Interviewer: How does a binder grip a surface where exposed hydrophobic side chains on beta strands lie among acidic and basic ones? That is the problem at this site on an Asgard group phosphatidylethanolamine-binding protein.

The target sequence is: MRLWSNDFTEGQPIPDQCAHENENTSPHLEWDDAPVGTRSFALICSDSDARKKGWLHWLVHGIPSEVREISSGAPVPGIEVENDFGKATWCGPAPRSGTHRYFFTLYALSVPSLEGVKKTDFKKLCEKYSIDSADTMGVYTKK

The starting minibinder, of 74 residues, is: MPELNPEEEALLAEMQRRILAYKAEGLSRSEVRRRAREFYREEAIDLDVEIWLAQFERLRAFFREELGEDLRYR

The predicted pose of the binder on its target:
């Protein structure tokens, strides 16, 4: 499985329009090579430089198994879970200082959704039901 | 681009060896990439971000050289 964005090249800056303090536009994400037996996808975006455990920017599960793309700024075809901003939506980069790394991880799951999942168990349940995963990353620098 | 110190070079070299080992095991391109990136992310996340990015770019280039370019664009 492969994950990418048309809005940024891996390892390069995430557009300013995606940032929390600006338009807060969710980035384009697209994937391919989902394994046979995929029942749904789940997505995590985290800032690995914000805290010891990272900072959760986006938590989505129950993305239908036929979906291969989330368009920039579009409603995600899944169930959004409350992130570390206290919101069940994309909250863009908001580094306090310097350059932060934002990791996007997509999980192909053997189940149709993560019923009752909260942010504290989200990654653990993704890993429990994962049959494949892919990741990408972009950076954002405090303006 | 920042220069890598000997320890940072050694970590990058270890990642390259792991990629070659996974390839020799007959793992798929996708599985080699996934395993190598999980290890690197786990072992290197505490590096200075600019150093991490420099290693990451070299690791990506090495991966393309050994496992070919991914031409699947839509």
């Amino acid at each position: 499985m492969r994950l990418w964005s048309n809005d940024f090249t891996e390892g390069q800056p995430i557009p300013d329009q995606c940032a929390h303090e600006n338009e807060n536009t969710s980035p384009h994400l697209e994937w391919d090579d989902a394994p046979v037996g995929t029942r749904s996808f789940a997505l995590i975006c985290s800032d690995s430089d914000a805290r010891k455990k990272g900072w959760l920017h986006w938590l989505v599960h129950g993305i239908p198994s036929e979906v291969r793309e989330i368009s920039s700024g579009a409603p995600v075809p899944g169930i959004e879970v409350e992130n570390d901003f206290g919101k069940a939506t994309w909250c863009g980069p908001a580094p306090r200082s310097g350059t932060h790394r934002y990791f996007f991880t997509l999980y192909a799951l053997s189940v149709p959704s993560l019923e009752g999942v909260k942010k504290t168990d989200f990654k653990k349940l993704c890993e429990k039901y994962s049959i494949d995963s892919a990741d990408t990353m972009g950076v954002y620098t405090k303006k | 681009m920042p220069e890598l110190n000997p320890e940072e070079e050694a970590l990058l070299a270890e990642m390259q060896r792991r990629i070659l080992a996974y390839k020799a095991e007959g793992l798929s391109r996708s599985e080699v990439r996934r395993r190598a990136r999980e290890f690197y992310r786990e072992e290197a996340i505490d590096l200075d971000v600019e150093i991490w990015l420099a290693q990451f770019e070299r690791l990506r280039a090495f991966f393309r050289e050994e496992l070919g370019e991914d031409l699947r664009y839509r």

Designer: It has to cover nonpolar surface while accommodating the charges nearby. All structures and outcomes here are a structural model's predictions, plausible but unconfirmed by experiment.

Interviewer: The first step makes two replacements in the binder, A44K in helix 2 and E50K in helix 3. What happens?

Designer: A44 grazes target R101, and E50 has no lasting target contact. Predicted affinity decreases sharply, so the starting design remains the current lead. No reliable bound arrangement emerges. A lysine near target R101 may be repelled, but the two effects cannot be separated.

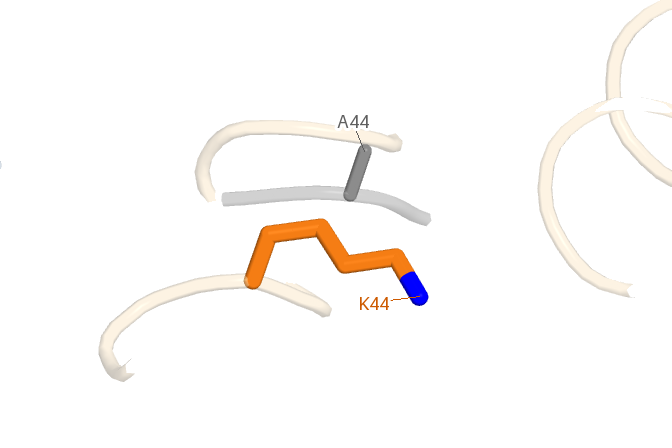
The A44K site, with the old side chain gray and the new orange; target residues, when drawn in close-ups, are blue. Each close-up shows one of several predicted models, with close polar atoms joined by dashes; the text follows the consensus of the predictions, so the two can differ.

Interviewer: What about F56D, in helix 3?

Designer: F56 rests against target E10 and M137. The replacement is predicted to be very damaging. The binder cannot be placed with confidence, probably because aspartate removes packing and brings a negative charge toward target E10.

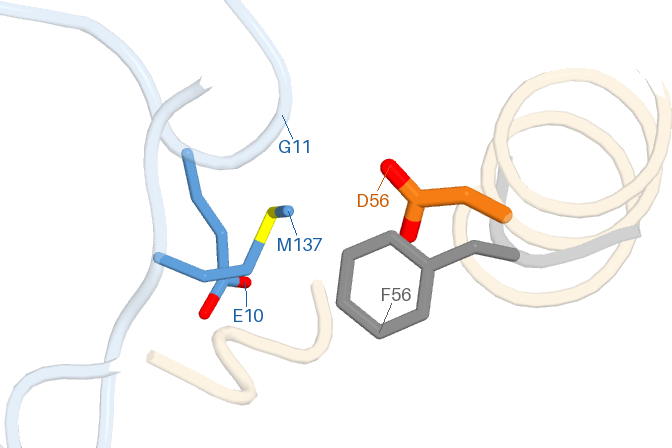
F56D with target E10, G11 and M137.

Interviewer: And V49N, in the same helix?

Designer: V49 sits against target T99 and R101. Predicted binding is much weaker, with no dependable pose. A polar amide likely suits the carbon portions of those side chains poorly.

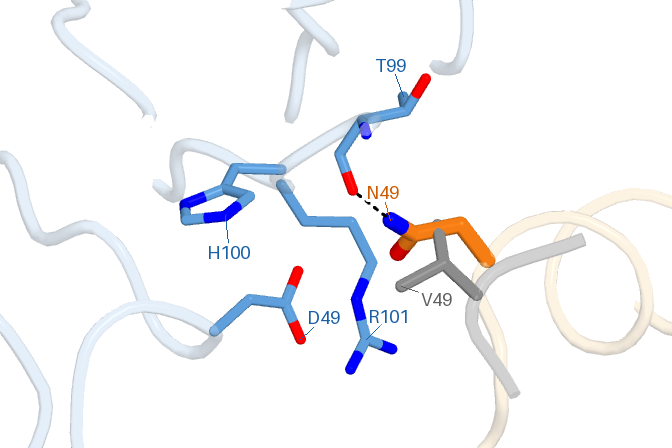
V49N with target D49, T99, H100 and R101.

Interviewer: How does E38R in helix 2 fare alongside Y73S in the tail loop?

Designer: E38 has no stable target partner, and Y73 only brushes target R2. Predicted affinity increases, and this becomes the current lead. Neither new residue holds a target contact, so the contacts leave the gain unexplained.

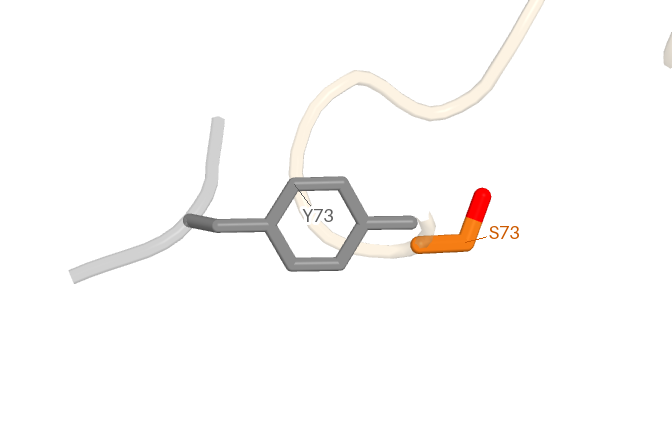
The binder's Y73S site.

Interviewer: What comes of pairing L47M, in the loop after helix 2, with F56Y?

Designer: L47 skims target R101, while F56 lies against target E10 and M137. The pair is predicted to be harmless, with no clear gain, and is not kept. The M47 backbone hydrogen-bonds to target R101, Y56 hydrogen-bonds to target E10, and binder R74 gains a salt bridge to target D32. These polar bonds may only repay the cost of displacing water.

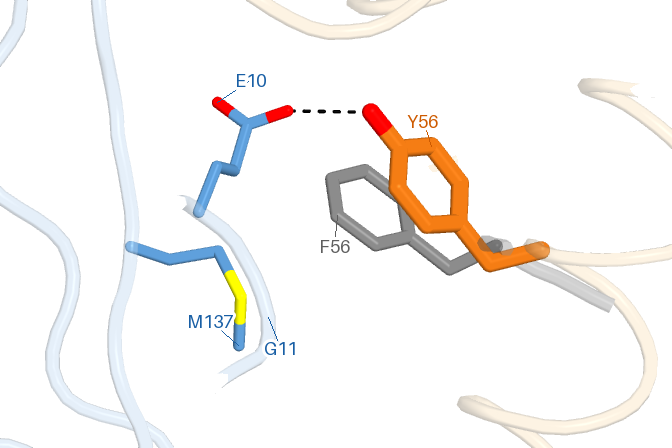
F56Y with target E10, G11 and M137.

Interviewer: And F56L alone?

Designer: This replaces the same ring over target E10 and M137. Predicted affinity is lower. Leucine makes no persistent target contact, suggesting that the position needs a ring's reach and that hydrophobicity is not enough.

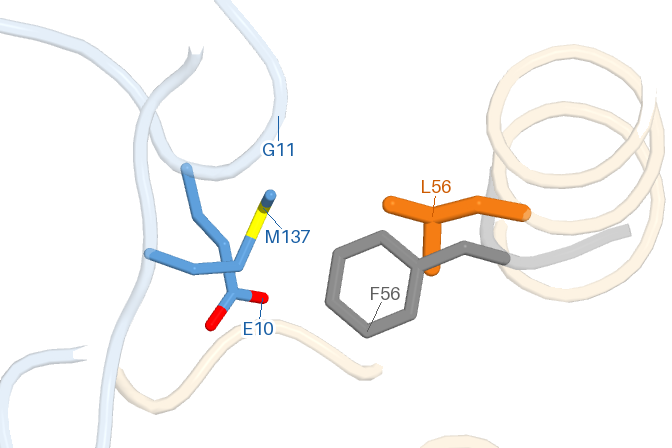
F56L with target E10, G11 and M137.

Interviewer: What does R37E do in helix 2?

Designer: R37 forms salt bridges with target E10 and D135 and hydrogen-bonds to the latter's backbone. The reversal is predicted to be very harmful. Glutamate now faces both acids, which probably repel it. Binder R72 picks up the bridge to target E10 and the backbone bond, without making up the loss.

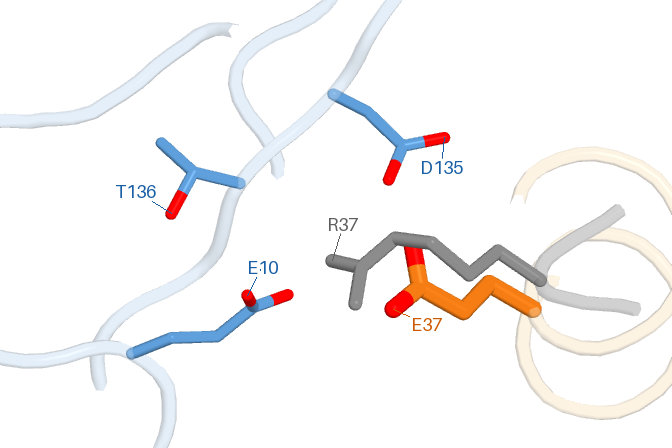
R37E with target E10, D135 and T136.

Interviewer: Suppose R29E in helix 2 comes with R72F in the tail?

Designer: R29 has no regular target contact. R72 touches target W4 and bridges to target D32, but lies near the like-charged target R2. Predicted affinity is about unchanged, and the current lead stays. F72 settles against target E10, perhaps trading one modest set of interactions for another.

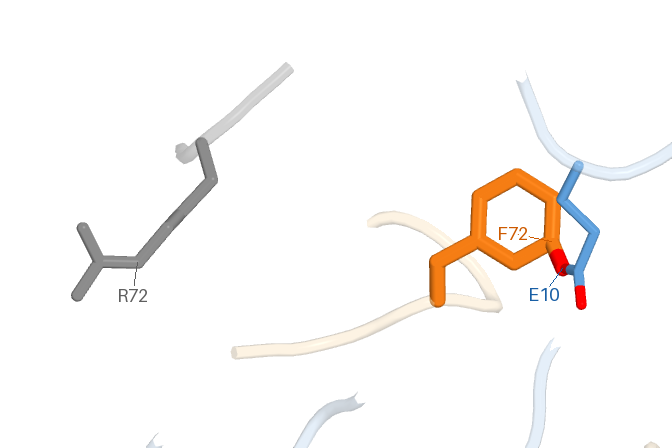
R72F with target E10.

Interviewer: And the loop replacements L47Q and R72Y?

Designer: L47 lightly touches target R101, and R72 lies by target R2, W4 and D32. Predicted binding is weaker. Q47 still only grazes target R101, while Y72 leans on target E10 as phenylalanine does. These contacts do not reveal which replacement is responsible.

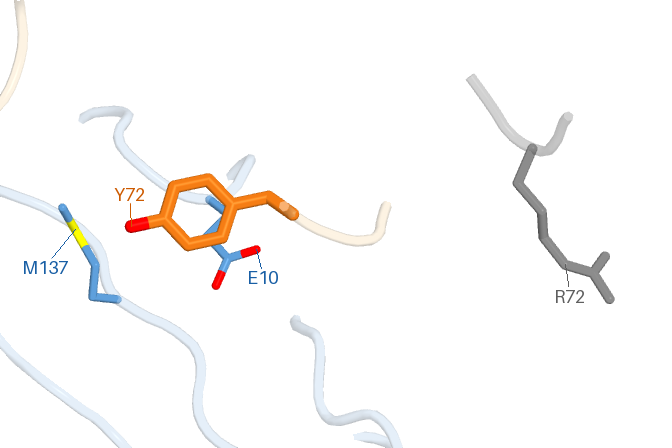
R72Y with target E10 and M137.

Interviewer: What about W52F, in helix 3?

Designer: W52 nestles against target R101, F103 and M137. This replacement is predicted to be advantageous and joins the current lead. Phenylalanine keeps the same partners, so the smaller ring may simply fit among them more comfortably.

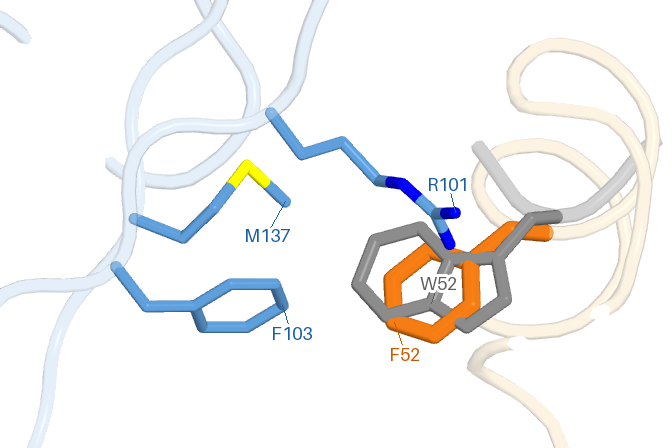
W52F with target R101, F103 and M137.

Interviewer: What follows from Q16E and L20E in helix 1?

Designer: Neither original residue steadily engages the target. Predicted affinity decreases. The glutamates do not engage it either, but the binder shifts. Its S30 and R34 gain contacts with target M1 and S133, respectively, and its R33 leaves target R2. Meanwhile, its L47 loses a backbone hydrogen bond to target R101, and its R72 comes off target E10. The cost is probably indirect, through charge or helix packing.

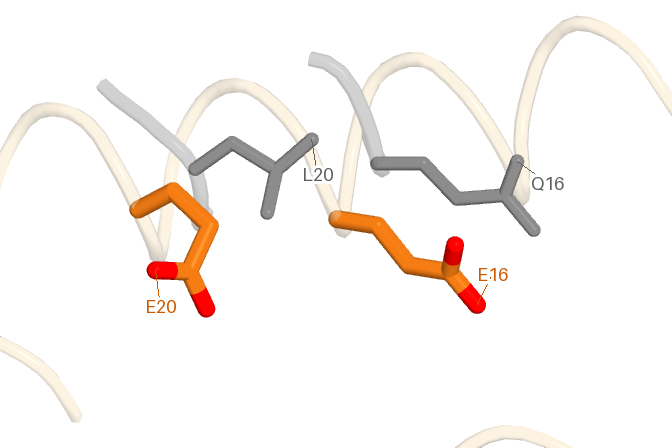
The binder's Q16E and L20E sites.

Interviewer: How about R33S in helix 2 with F52M?

Designer: R33 lies near target R2, another positive charge, and F52 covers target R101, F103 and M137. Predicted binding is far weaker, and no convincing complex forms. Flexible methionine may be a poor substitute for a flat ring, though R33S could contribute.

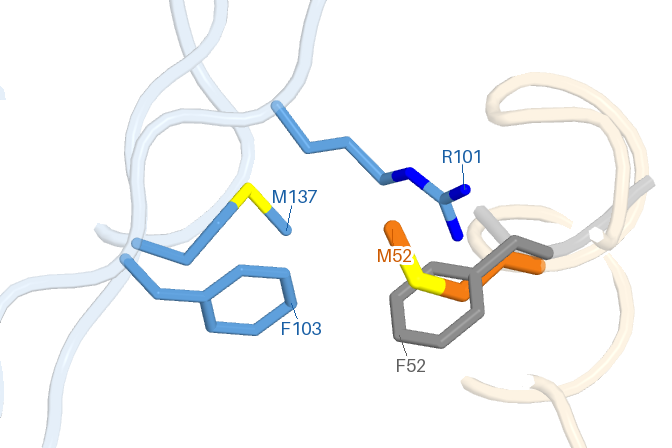
F52M with target R101, F103 and M137.

Interviewer: And R34N, also in helix 2, with F52D?

Designer: R34 makes a salt bridge to target D132, and F52 occupies that same patch. Together they are predicted to be severely damaging. The binder's placement becomes uncertain, plausibly because a bridge disappears while a charge lands on nonpolar surface.

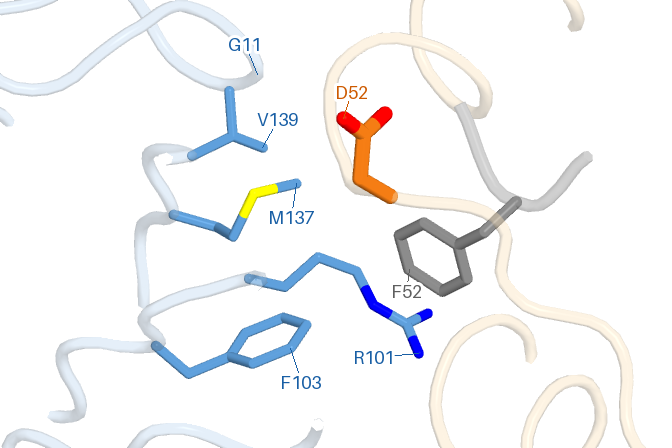
F52D with target R101, F103, M137 and V139.

Interviewer: What happens with R29A in helix 2 and Q55I in helix 3?

Designer: Neither R29 nor Q55 maintains a target contact. The pair is predicted to be helpful and is carried forward. The new residues also lack steady partners, and backbone hydrogen bonds from binder L47 to target R101 and binder S73 to target E10 disappear. The contacts do not explain the gain; an effect on the binder's fold is possible.

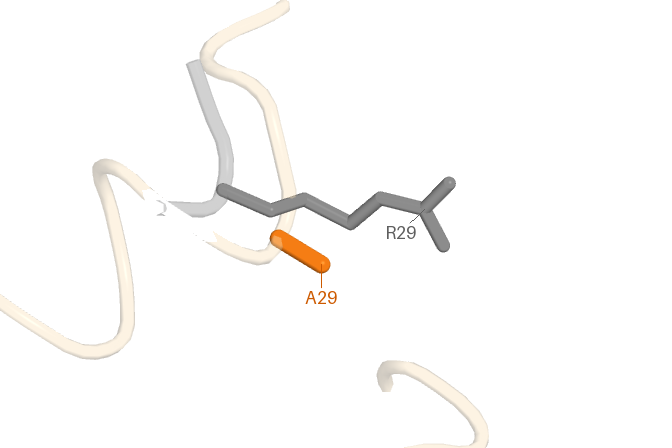
The binder's R29A site.

Interviewer: What of I45W in helix 2, together with R72H?

Designer: I45 presses on target F103, and its backbone hydrogen-bonds to target R101. R72 now rests on target T9 and E10. Predicted affinity is much lower. W45 keeps the backbone bond but loses the packing, and H72 only brushes its partners, although binder S73 regains its bond to target E10. Tryptophan may be too bulky, but either replacement could matter.

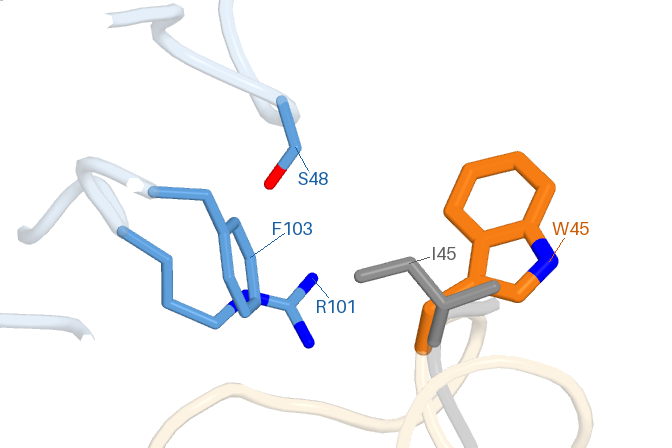
I45W with target S48, R101 and F103.

Interviewer: How does V49Q fare in helix 3?

Designer: In the current lead, V49 lies against target R101. Predicted affinity decreases greatly. Yet glutamine touches target T99 and R101 and hydrogen-bonds to target D49 and the T99 backbone, while binder L53 loses contact with target V139. As with asparagine, partly burying an amide may cost more than it returns.

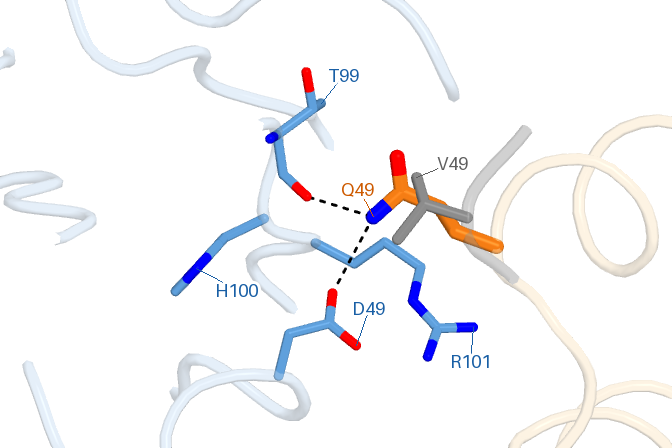
V49Q with target D49, T99, H100 and R101.

Interviewer: And R41E, in helix 2?

Designer: R41 lies across target F103 and forms a salt bridge with target D135. The replacement is predicted to be highly harmful. Glutamate still touches target F103, but probably repels D135. Other contacts rearrange, with binder F56 replacing binder F52 on target M137, for example.

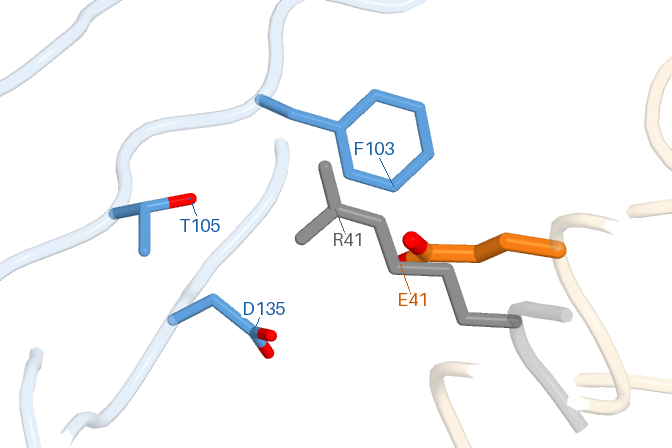
R41E with target F103, T105 and D135.

Interviewer: What about R41L combined with F52V?

Designer: R41 engages target F103 and D135, and F52 meets target R101, F103 and M137. Predicted binding is much weaker, without a trustworthy pose. Leucine cannot form the salt bridge, and valine is probably too short to replace the ring, though their shares of the loss are unknown.

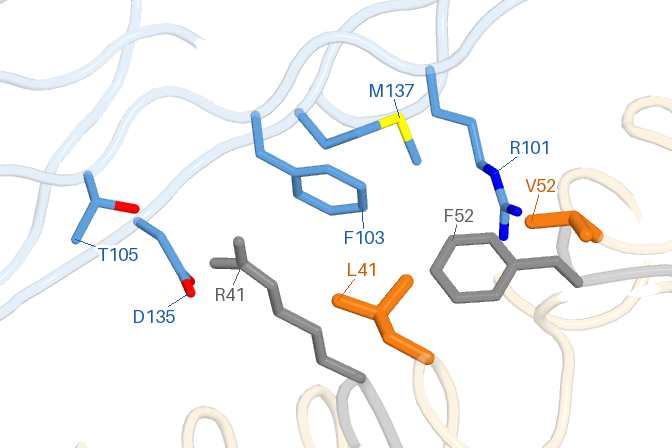
R41L and F52V with target R101, F103, T105, D135 and M137.

Interviewer: Which design comes out best overall?

Designer: The one carrying R29A, E38R, W52F, Q55I and Y73S. Its predicted affinity is far higher than the starting design's, and its interface is modelled with confidence.

Its sequence is: MPELNPEEEALLAEMQRRILAYKAEGLSASEVRRRARRFYREEAIDLDVEIFLAIFERLRAFFREELGEDLRSR

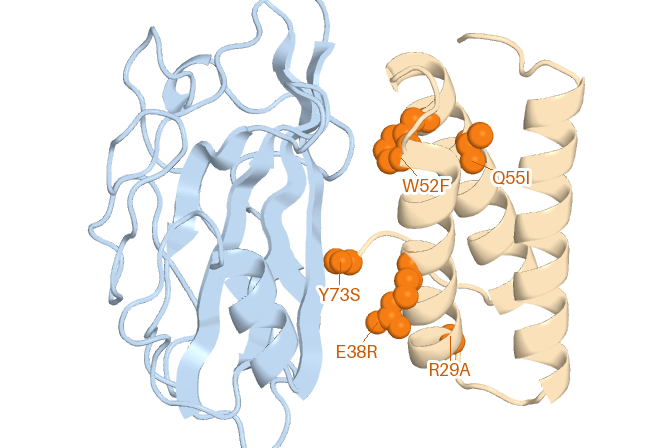
The final complex, with the target pale blue, the binder pale orange and side chains that differ from the start as orange spheres.

Interviewer: So what does this target want from a binder?

Designer: The predictions favor closely fitted nonpolar side chains bordered by positive charge. On binder helix 2, they favor arginine at 37, facing target E10 and D135, and at 41, spanning target F103 and D135. Binder I45 adds packing against target F103 and a backbone bond to target R101.

On helix 3, they favor a small nonpolar valine at 49 against target R101, phenylalanine at 52 over target R101, F103 and M137, and an aromatic ring at 56 beside target E10. Binder L53 covers target M137 and V139, though no step varies it. Tail residues 72 to 74 reach target L3, W4, T9 and E10, but their contacts shift between designs, so their needs are less clear.

The predictions argue against acids at binder positions 37, 41 and 56, amides at 49 and leucine at 56. Losing the ring at 52 or adding bulk at 45 also looks unfavorable, though that evidence comes only from paired replacements. Extra hydrogen bonds alone do not ensure stronger predicted binding here.